A nanobody against a cupin domain-containing protein

The target is a cupin domain-containing protein, and the sequence used here may be just one domain of it.

Target sequence: MQRGIIPINQFFELEYRYHDKDMNYKYFNRRFEIYLIGKKGAQKVYILHMDNCDIRPGKWAPHIHRASNVAKKLYFGVTTLNWNEIKENFLAAIIAEIGDTYKADAKKAVVNLLSPKL

Starting nanobody (VHH): EVQLVESGGGLVQAGGSLRLSCAASGFTFSRNTMYWYRQAPGKEREWVAAISANGYAVYADSVKGRFTISRDNSKNTVYLQMNSLKPEDTAVYYCNVNLRRGDYGYTNYWGQGTQVTVSS

Backbone model:
């Protein structure tokens, strides 16, 4: 498991969790989870995350869970494993949640996400 | 045992500069995002800057353009270069790391702090 934090600004950060490679995993070489975390001082609040951990047919594509309803999956409408496209869709979900004020900060942080080595 | 030790604080005139250091031990420094916080008397501790494991740095709006966070992974040390200091920057400055504990938790570790006093 590779884990780390990419700071956005005083209010937000990203936490990534990249699982070990599994060459028997039919749809991806590697499962990943990336969380948007709100900060109030040193306290952390989960907002949403993106993952590709559902391996069932028709469910495998990267998708979003929101803190307001973590059971609901919101798919990007794409089925690609292209890391840049996945990041672009994740960034759009972040901006929808945190607003345009911090768009540039969020974009810089997403650009700095390490590749899970797909 | 995680240890964070700040140094480099002191008394400085407005417009002056200081460089803070934080020596870290007891964890894998090169894999972890490092933080600077500050606390003025009677106020809550506030975030100042952060630097990711690979050197991506971010700043609070109140210090952008004046402060620079950096790290030296070979020395397990994070730095805060503070330029154009103002009386409002007067605070105890804390080094911080947030380490994973098991699958579901994190623990904050703090240094003892270093006092920065900016006189007009």
């Amino acid at each position: 498991m590779q884990r780390g934090i990419i700071p956005i600004n005083q209010f937000f950060e990203l936490e990534y969790r990249y699982h070990d490679k599994d060459m028997n995993y039919k749809y991806f070489n590697r499962r990943f989870e990336i969380y948007l975390i709100g900060k109030k001082g040193a306290q952390k609040v989960y907002i949403l995350h993106m993952d590709n951990c559902d391996i069932r047919p028709g469910k495998w594509a990267p998708h979003i869970h929101r803190a307001s309803n973590v059971a609901k999956k919101l798919y990007f409408g794409v089925t690609t494993l292209n890391w840049n496209e996945i990041k672009e869709n994740f960034l759009a979900a972040i901006i929808a949640e945190i607003g345009d004020t911090y768009k540039a900060d969020a974009k810089k942080a997403v650009v700095n996400l390490l590749s899970p080595k797909l | 045992e995680v240890q964070l030790v700040e140094s480099g604080g002191g008394l400085v005139q407005a417009g002056g500069s200081l460089r803070l250091s934080c020596a870290a031990s007891g964890f894998t420094f090169s894999r972890n995002t490092m933080y600077w916080y500050r606390q003025a008397p009677g106020k809550e501790r506030e975030w100042v800057a952060a630097i990711s494991a690979n050197g991506y740095a971010v700043y609070a709006d109140s210090v952008k353009g004046r402060f620079t966070i950096s790290r030296d992974n070979s020395k397990n040390t994070v730095y805060l270069q503070m330029n154009s200091l103002k009386p409002e920057d007067t605070a105890v400055y804390y080094c911080n790391v947030n380490l994973r504990r098991g699958d579901y938790g994190y623990t904050n570790y703090w240094g003892q702090g270093t006092q920065v006093t900016v006189s007009s």

The site centres on the target's strands, which present Ile5, Ile6, Pro7 and Ile8 along with charged Arg3, Glu13, Glu15, Arg17, Lys39 and Lys44. Loops supply Gln10 and Ala42, and a helical flank supplies Asp105, Lys108, Ala109 and Asn112.

All structures and changes in binding here are computed, not measured. Numbering is sequential along each chain and follows no antibody scheme. Every mutation is in the nanobody, and each candidate is built from and compared with the best design so far.

1. The mutation p.Asn98Ile replaces a CDR3 asparagine that hydrogen-bonds to the target's Lys44. Predicted binding is sharply reduced, and the starting design stays. No reliable complex emerges. Isoleucine cannot accept a hydrogen bond, so the lysine probably loses its partner.

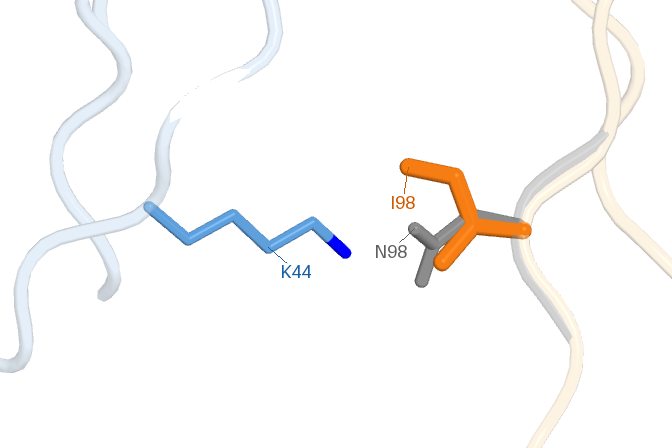
The p.Asn98Ile variant is overlaid on the earlier pose beside target Lys44, with the old side chain gray, the new one orange and target residues blue. Here and below, any dashes link polar atoms that lie close in one sampled model; a bond that most other predictions lack is treated as absent in the text.

2. With p.Asn98Arg, the same partner of target Lys44 becomes long and positively charged. This candidate underperforms badly in silico and is dropped. Its placement is uncertain, but repulsion between arginine and lysine is a likely cause.

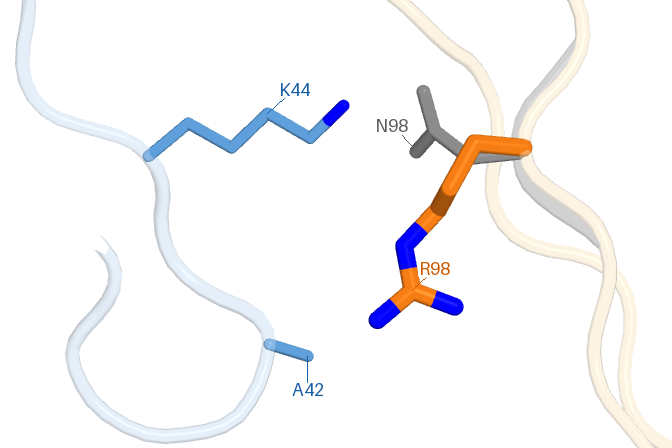
The p.Asn98Arg variant is overlaid on the earlier pose near target Ala42 and Lys44.

3. Next, p.Arg100Asn removes a CDR3 positive charge lying close to the target's Arg3 and Arg17. The candidate comes out behind in the prediction and is set aside. It has no dependable pose. Relieving repulsion should help, so the arginine may offer something in return, perhaps attraction to the target's Glu15.

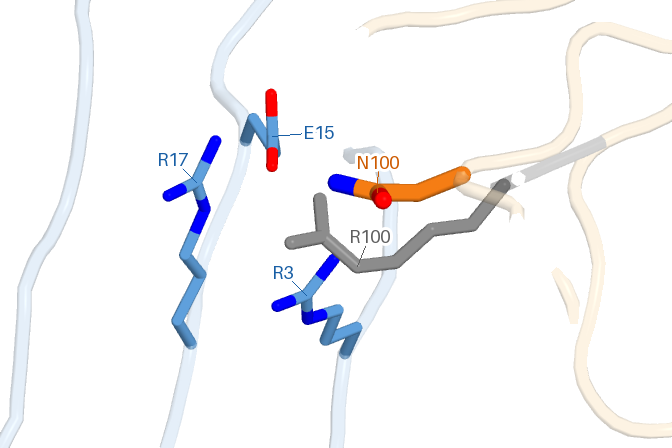
The mutation p.Arg100Asn is shown with target Arg3, Glu15 and Arg17.

4. In CDR3, p.Asn108Ser shortens a residue that only grazes the target's Ala42. Predicted binding is greatly reduced, so asparagine stays. The nanobody can no longer be placed with confidence. So light a contact does not explain the loss; asparagine might support the loop's shape.

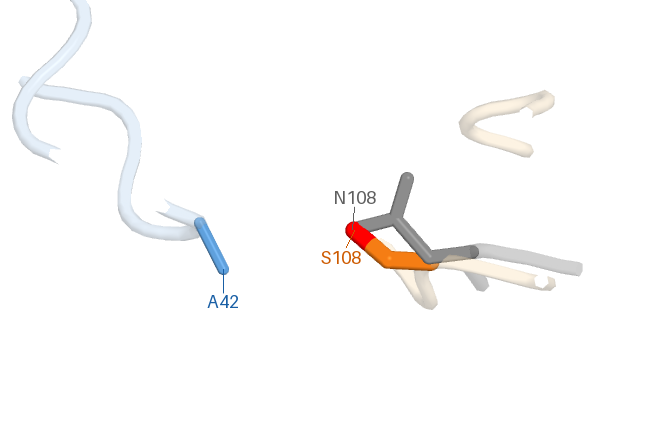
Target Ala42 is drawn beside p.Asn108Ser.

5. The mutation p.Asn98Asp puts a negative charge on the residue hydrogen-bonded to target Lys44. It outperforms the starting design in silico and becomes the best design so far. The hydrogen bond is now a salt bridge. Aspartate keeps nearly the same shape while complementing the lysine's charge, which likely accounts for the gain.

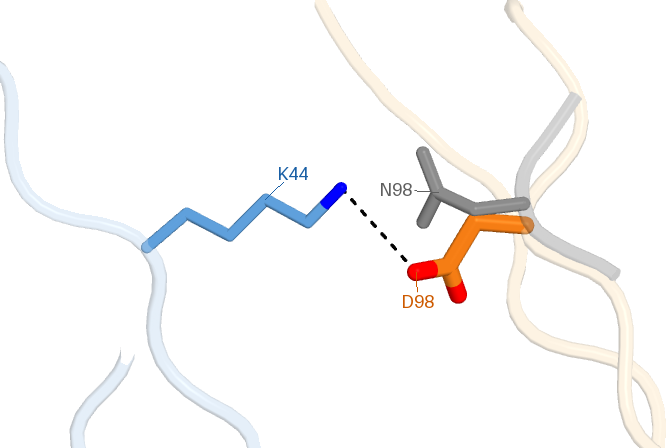
Target Lys44 is shown with p.Asn98Asp.

6. In CDR2, p.Val58Ala trims a side chain resting against the target's Pro7. Predicted binding is improved, and the mutation is carried forward. Alanine touches target Pro7 and Ile8, while the nanobody's Ala60 gains contact with target Gln10 and its Asp61 hydrogen-bonds to that glutamine through backbone and side chain. Less bulk seems to let this edge settle closer.

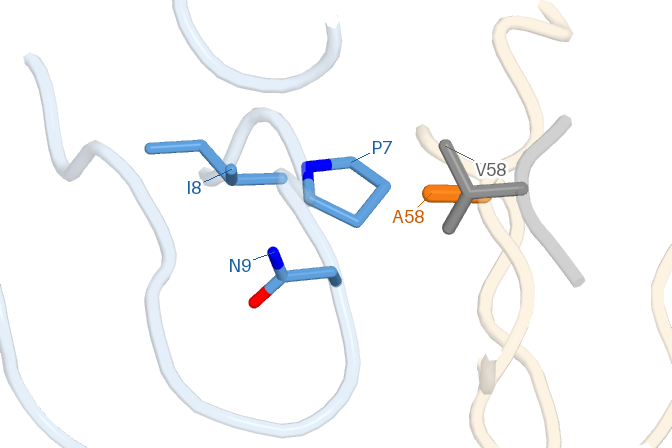
The mutation p.Val58Ala appears with target Pro7, Ile8 and Asn9.

7. The CDR2 mutation p.Tyr56His changes a ring nestled among the target's Ile6, Pro7, Lys108, Ala109 and Asn112. Predicted binding is essentially unchanged, and tyrosine stays. Histidine keeps most of the packing and hydrogen-bonds to Asn112 and the Pro7 backbone. It loses Ala109, however, and the nanobody's Asp61 loses its backbone bond to target Gln10, so gains and losses may cancel.

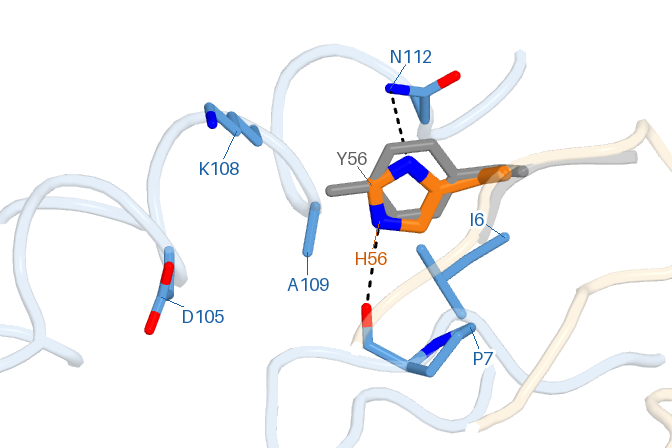
Target Ile6, Pro7, Asp105, Lys108, Ala109 and Asn112 surround p.Tyr56His.

8. With p.Tyr106Ser, CDR3 gives up a ring that lies against the target's Arg3, Ile5 and Glu15 and hydrogen-bonds to that glutamate. The candidate comes out ahead in the prediction and is the new best design so far. Serine merely brushes target Lys44, but the nanobody's Arg100 now contacts Glu15 and makes a backbone hydrogen bond to Arg3. Removing the ring plausibly makes room for the arginine.

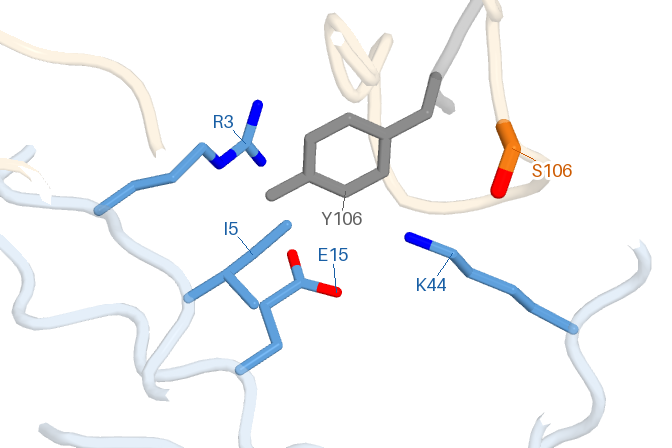
The mutation p.Tyr106Ser is shown with target Arg3, Ile5, Glu15 and Lys44.

9. The mutation p.Tyr35Leu replaces a CDR1 tyrosine that now hydrogen-bonds to the target's Glu13 and Lys44. It underperforms by a wide margin in silico and is discarded. No trustworthy pose results. Leucine is shorter and nonpolar, probably leaving both charged groups unsatisfied.

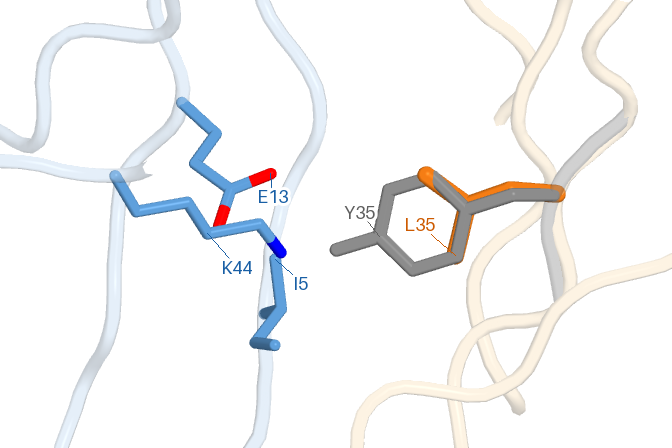
The p.Tyr35Leu variant is overlaid on the earlier pose near target Ile5, Glu13 and Lys44.

10. In p.Tyr56Phe, the ring lying between target Ile6 and Pro7 and the helical Lys108, Ala109 and Asn112 loses its hydroxyl. Predicted binding is heavily reduced, and tyrosine stays. The nanobody shifts, leaving phenylalanine in faint contact with target Ile55 and costing CDR3 contacts with target Glu15 and Arg3. Since histidine is tolerated, a polar ring may matter here, although the tyrosine shows no hydrogen bond that would explain it.

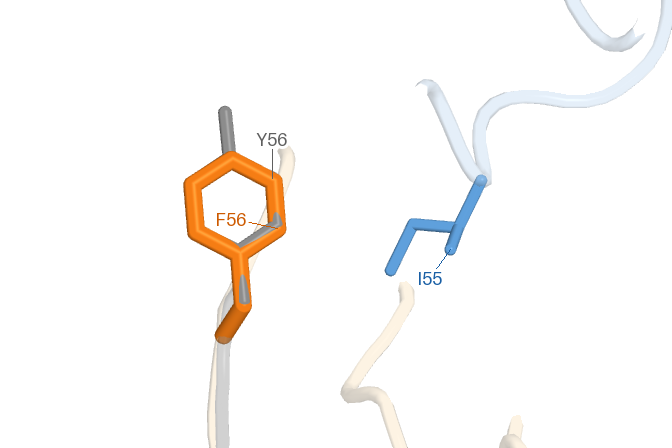
For p.Tyr56Phe, the old binder is overlaid on the new pose near target Ile55.

11. The mutation p.Ala58Val restores the original residue beside target Pro7. This candidate comes out behind in the prediction, so alanine remains. Valine still touches Pro7, but the nanobody's Tyr35 and Asp61 lose hydrogen bonds to target Lys44 and Gln10, respectively, and its Tyr37 leaves target Ala42. Again, bulk here appears to hinder close seating.

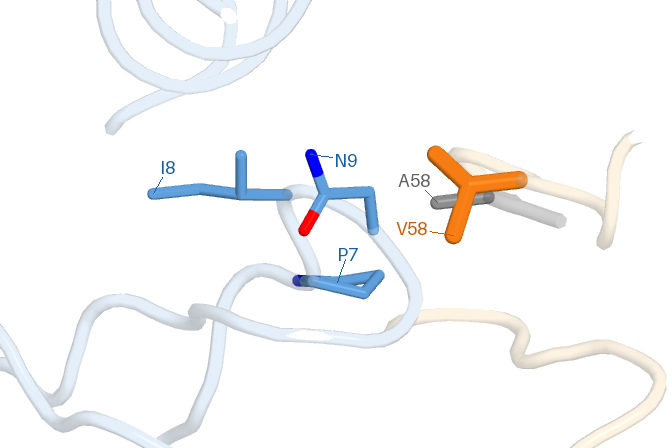
Target Pro7, Ile8 and Asn9 are drawn with p.Ala58Val.

12. In CDR2, p.Ser52Asp adds charge to a residue that skims the target's Ile5, Ile6 and Pro7. The prediction is about level, and serine is retained. Aspartate touches the same residues just as lightly, while the nanobody's Trp47 gains contact with target Lys39. The new charge apparently finds no partner.

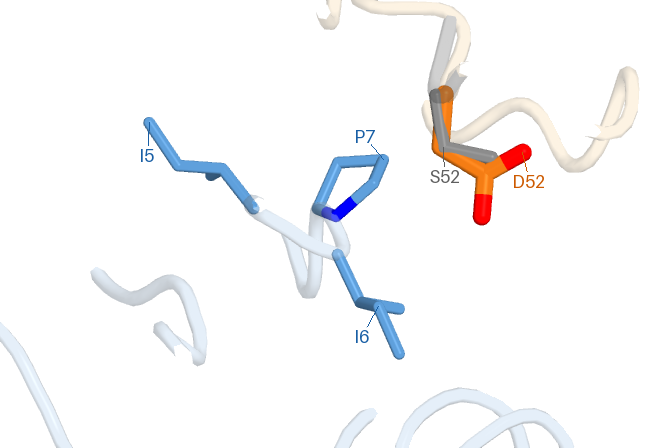
The mutation p.Ser52Asp appears beside target Ile5, Ile6 and Pro7.

13. The CDR1 mutation p.Thr33Phe enlarges a residue that sits against the target's Ile5 and hydrogen-bonds to its backbone. The candidate falls far behind in the prediction and is not kept. Its binding mode is unresolved. Phenylalanine lacks the hydroxyl and probably crowds the strand as well.

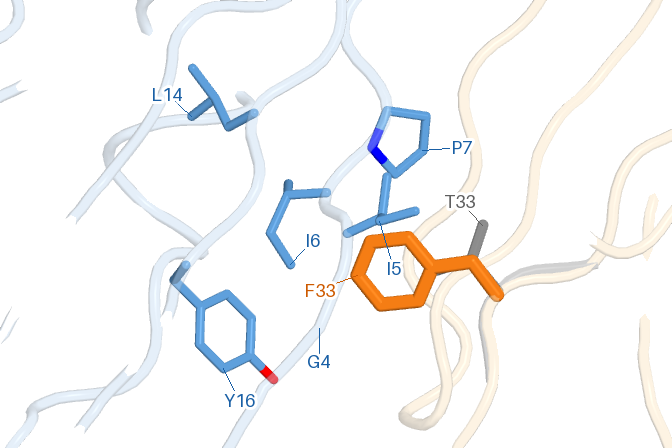
The p.Thr33Phe variant is overlaid on the earlier pose near target Gly4, Ile5, Ile6, Pro7, Leu14 and Tyr16.

14. With p.Tyr35Trp, a larger ring replaces the hydrogen-bonding partner of target Glu13 and Lys44. Predicted binding is much reduced, and the mutation is dropped. No convincing complex forms. Tryptophan can donate a hydrogen bond, but it is unlikely to mimic a hydroxyl that both donates and accepts.

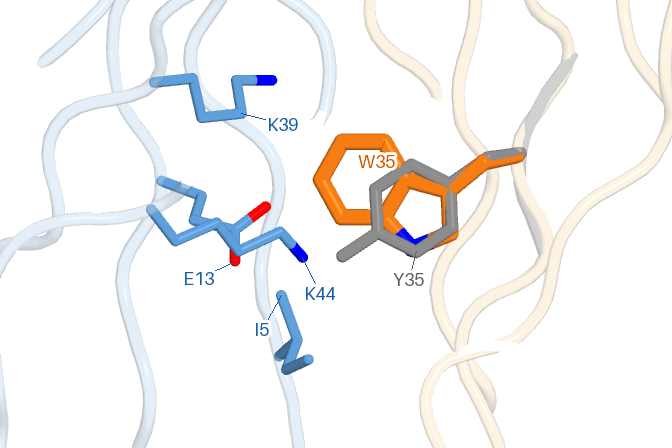
The p.Tyr35Trp variant is overlaid on the earlier pose near target Ile5, Glu13, Lys39 and Lys44.

15. In CDR2, p.Ala50Trp swaps a methyl group touching target Pro7 for a large ring system. This underperforms severely in silico, so alanine stays. The pose is uncertain, most likely because tryptophan cannot fit where the surfaces meet so closely.

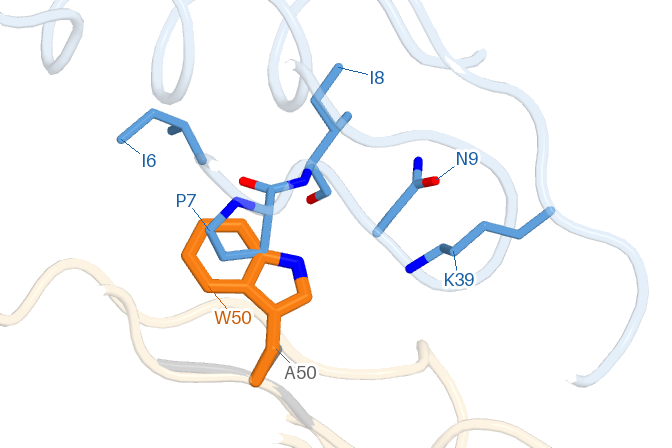
The p.Ala50Trp variant is overlaid on the earlier pose near target Ile6, Pro7, Ile8, Asn9 and Lys39.

16. The mutation p.Tyr35Phe removes only the hydroxyl that bonds to target Glu13 and Lys44. The candidate comes out far behind in the prediction and is rejected. It too lacks a reliable pose. Because the ring is preserved, this points to the hydroxyl as the feature that leucine and tryptophan also fail to supply.

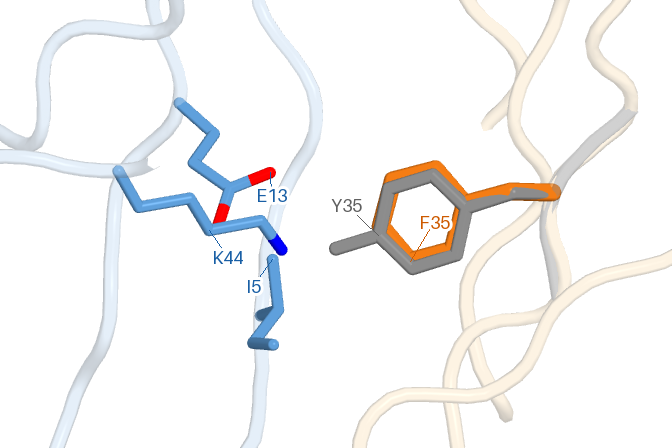
The p.Tyr35Phe variant is overlaid on the earlier pose near target Ile5, Glu13 and Lys44.

17. With p.Asp98Gln, a neutral, longer side chain replaces the aspartate that forms a salt bridge with target Lys44 and sits near the like-charged Glu13. Predicted binding is reduced, and aspartate stays. Glutamine touches and hydrogen-bonds to Lys44, but the nanobody's Tyr37 loses target Ala42. Its Arg100 also loses the Glu15 contact and the backbone bond to target Arg3, whose like charge now lies close. A short acid seems to suit this spot despite Glu13.

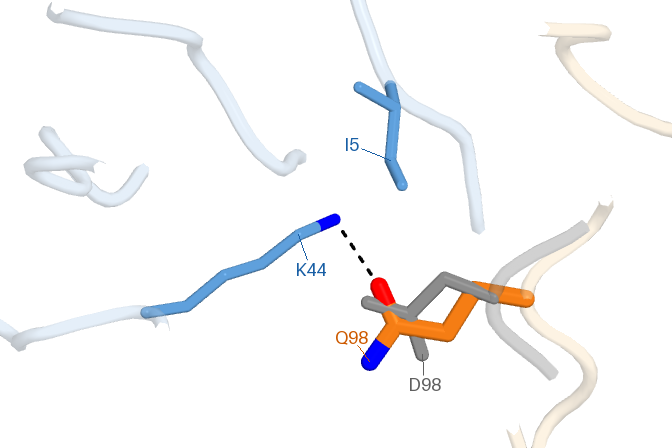
The mutation p.Asp98Gln is shown with target Ile5 and Lys44.

18. In CDR3, p.Gly102Thr adds a side chain to a residue whose backbone hydrogen-bonds to the target's Arg3. Predicted binding is little changed, and glycine is kept. Threonine only brushes Arg3, suggesting that the bond is dispensable or its loss is offset.

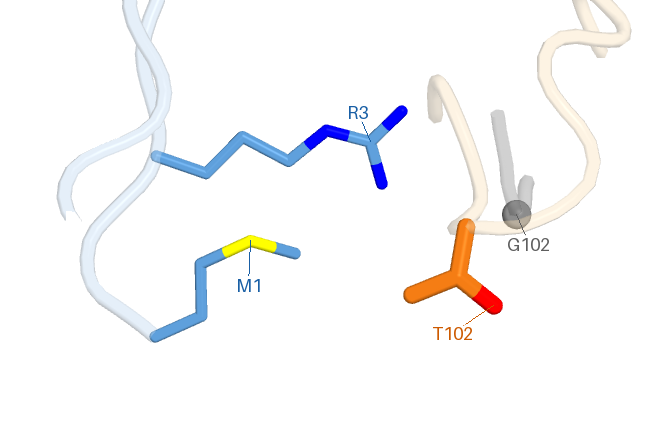
Target Met1 and Arg3 are drawn with p.Gly102Thr.

The best design overall is candidate 8, which carries p.Val58Ala, p.Asn98Asp and p.Tyr106Ser. It far outperforms the starting design in silico, and its interface is predicted with confidence.

Final nanobody: EVQLVESGGGLVQAGGSLRLSCAASGFTFSRNTMYWYRQAPGKEREWVAAISANGYAAYADSVKGRFTISRDNSKNTVYLQMNSLKPEDTAVYYCNVDLRRGDYGSTNYWGQGTQVTVSS

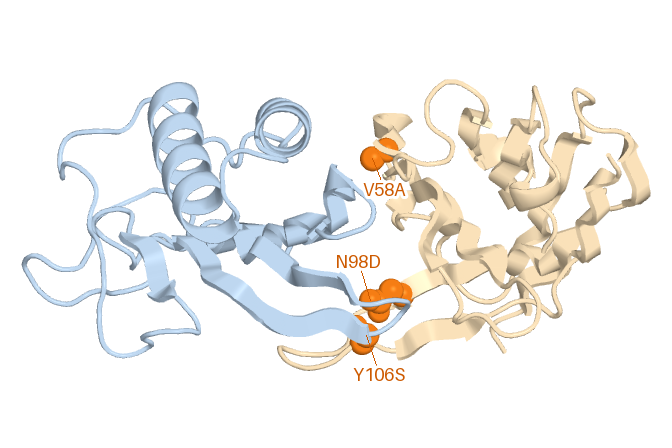
The whole final complex is shown with the target pale blue, the nanobody pale orange and the side chains that differ from the start as orange spheres.

The predictions favor a binder that satisfies the target's charged groups while fitting closely along its Ile5 to Ile8 stretch. For the charges, that means the nanobody's Tyr35 hydroxyl at target Glu13 and Lys44, and a short acid at position 98 facing Lys44. Nanobody Arg100, which forms a salt bridge with target Glu15 in the final model, is best kept, with a small residue at 106. Further salt bridges join nanobody Asp103 to target Arg17 and nanobody Lys64 to target Asp105, though neither is probed by mutation.

Along the strand, the predictions favor the nanobody's Thr33 against target Ile5, alanines at 50 and 58 against Pro7, and a polar ring, tyrosine or histidine, at 56 beside the helix. Nanobody positions 52 and 102 tolerate the changes tried. The predictions argue against bulk at 33, 50 or 58, losing the hydroxyl at 35, phenylalanine at 56, and a hydrophobic or positive side chain at 98. They also caution against shortening the nanobody's Asn108, however marginal its contact looks.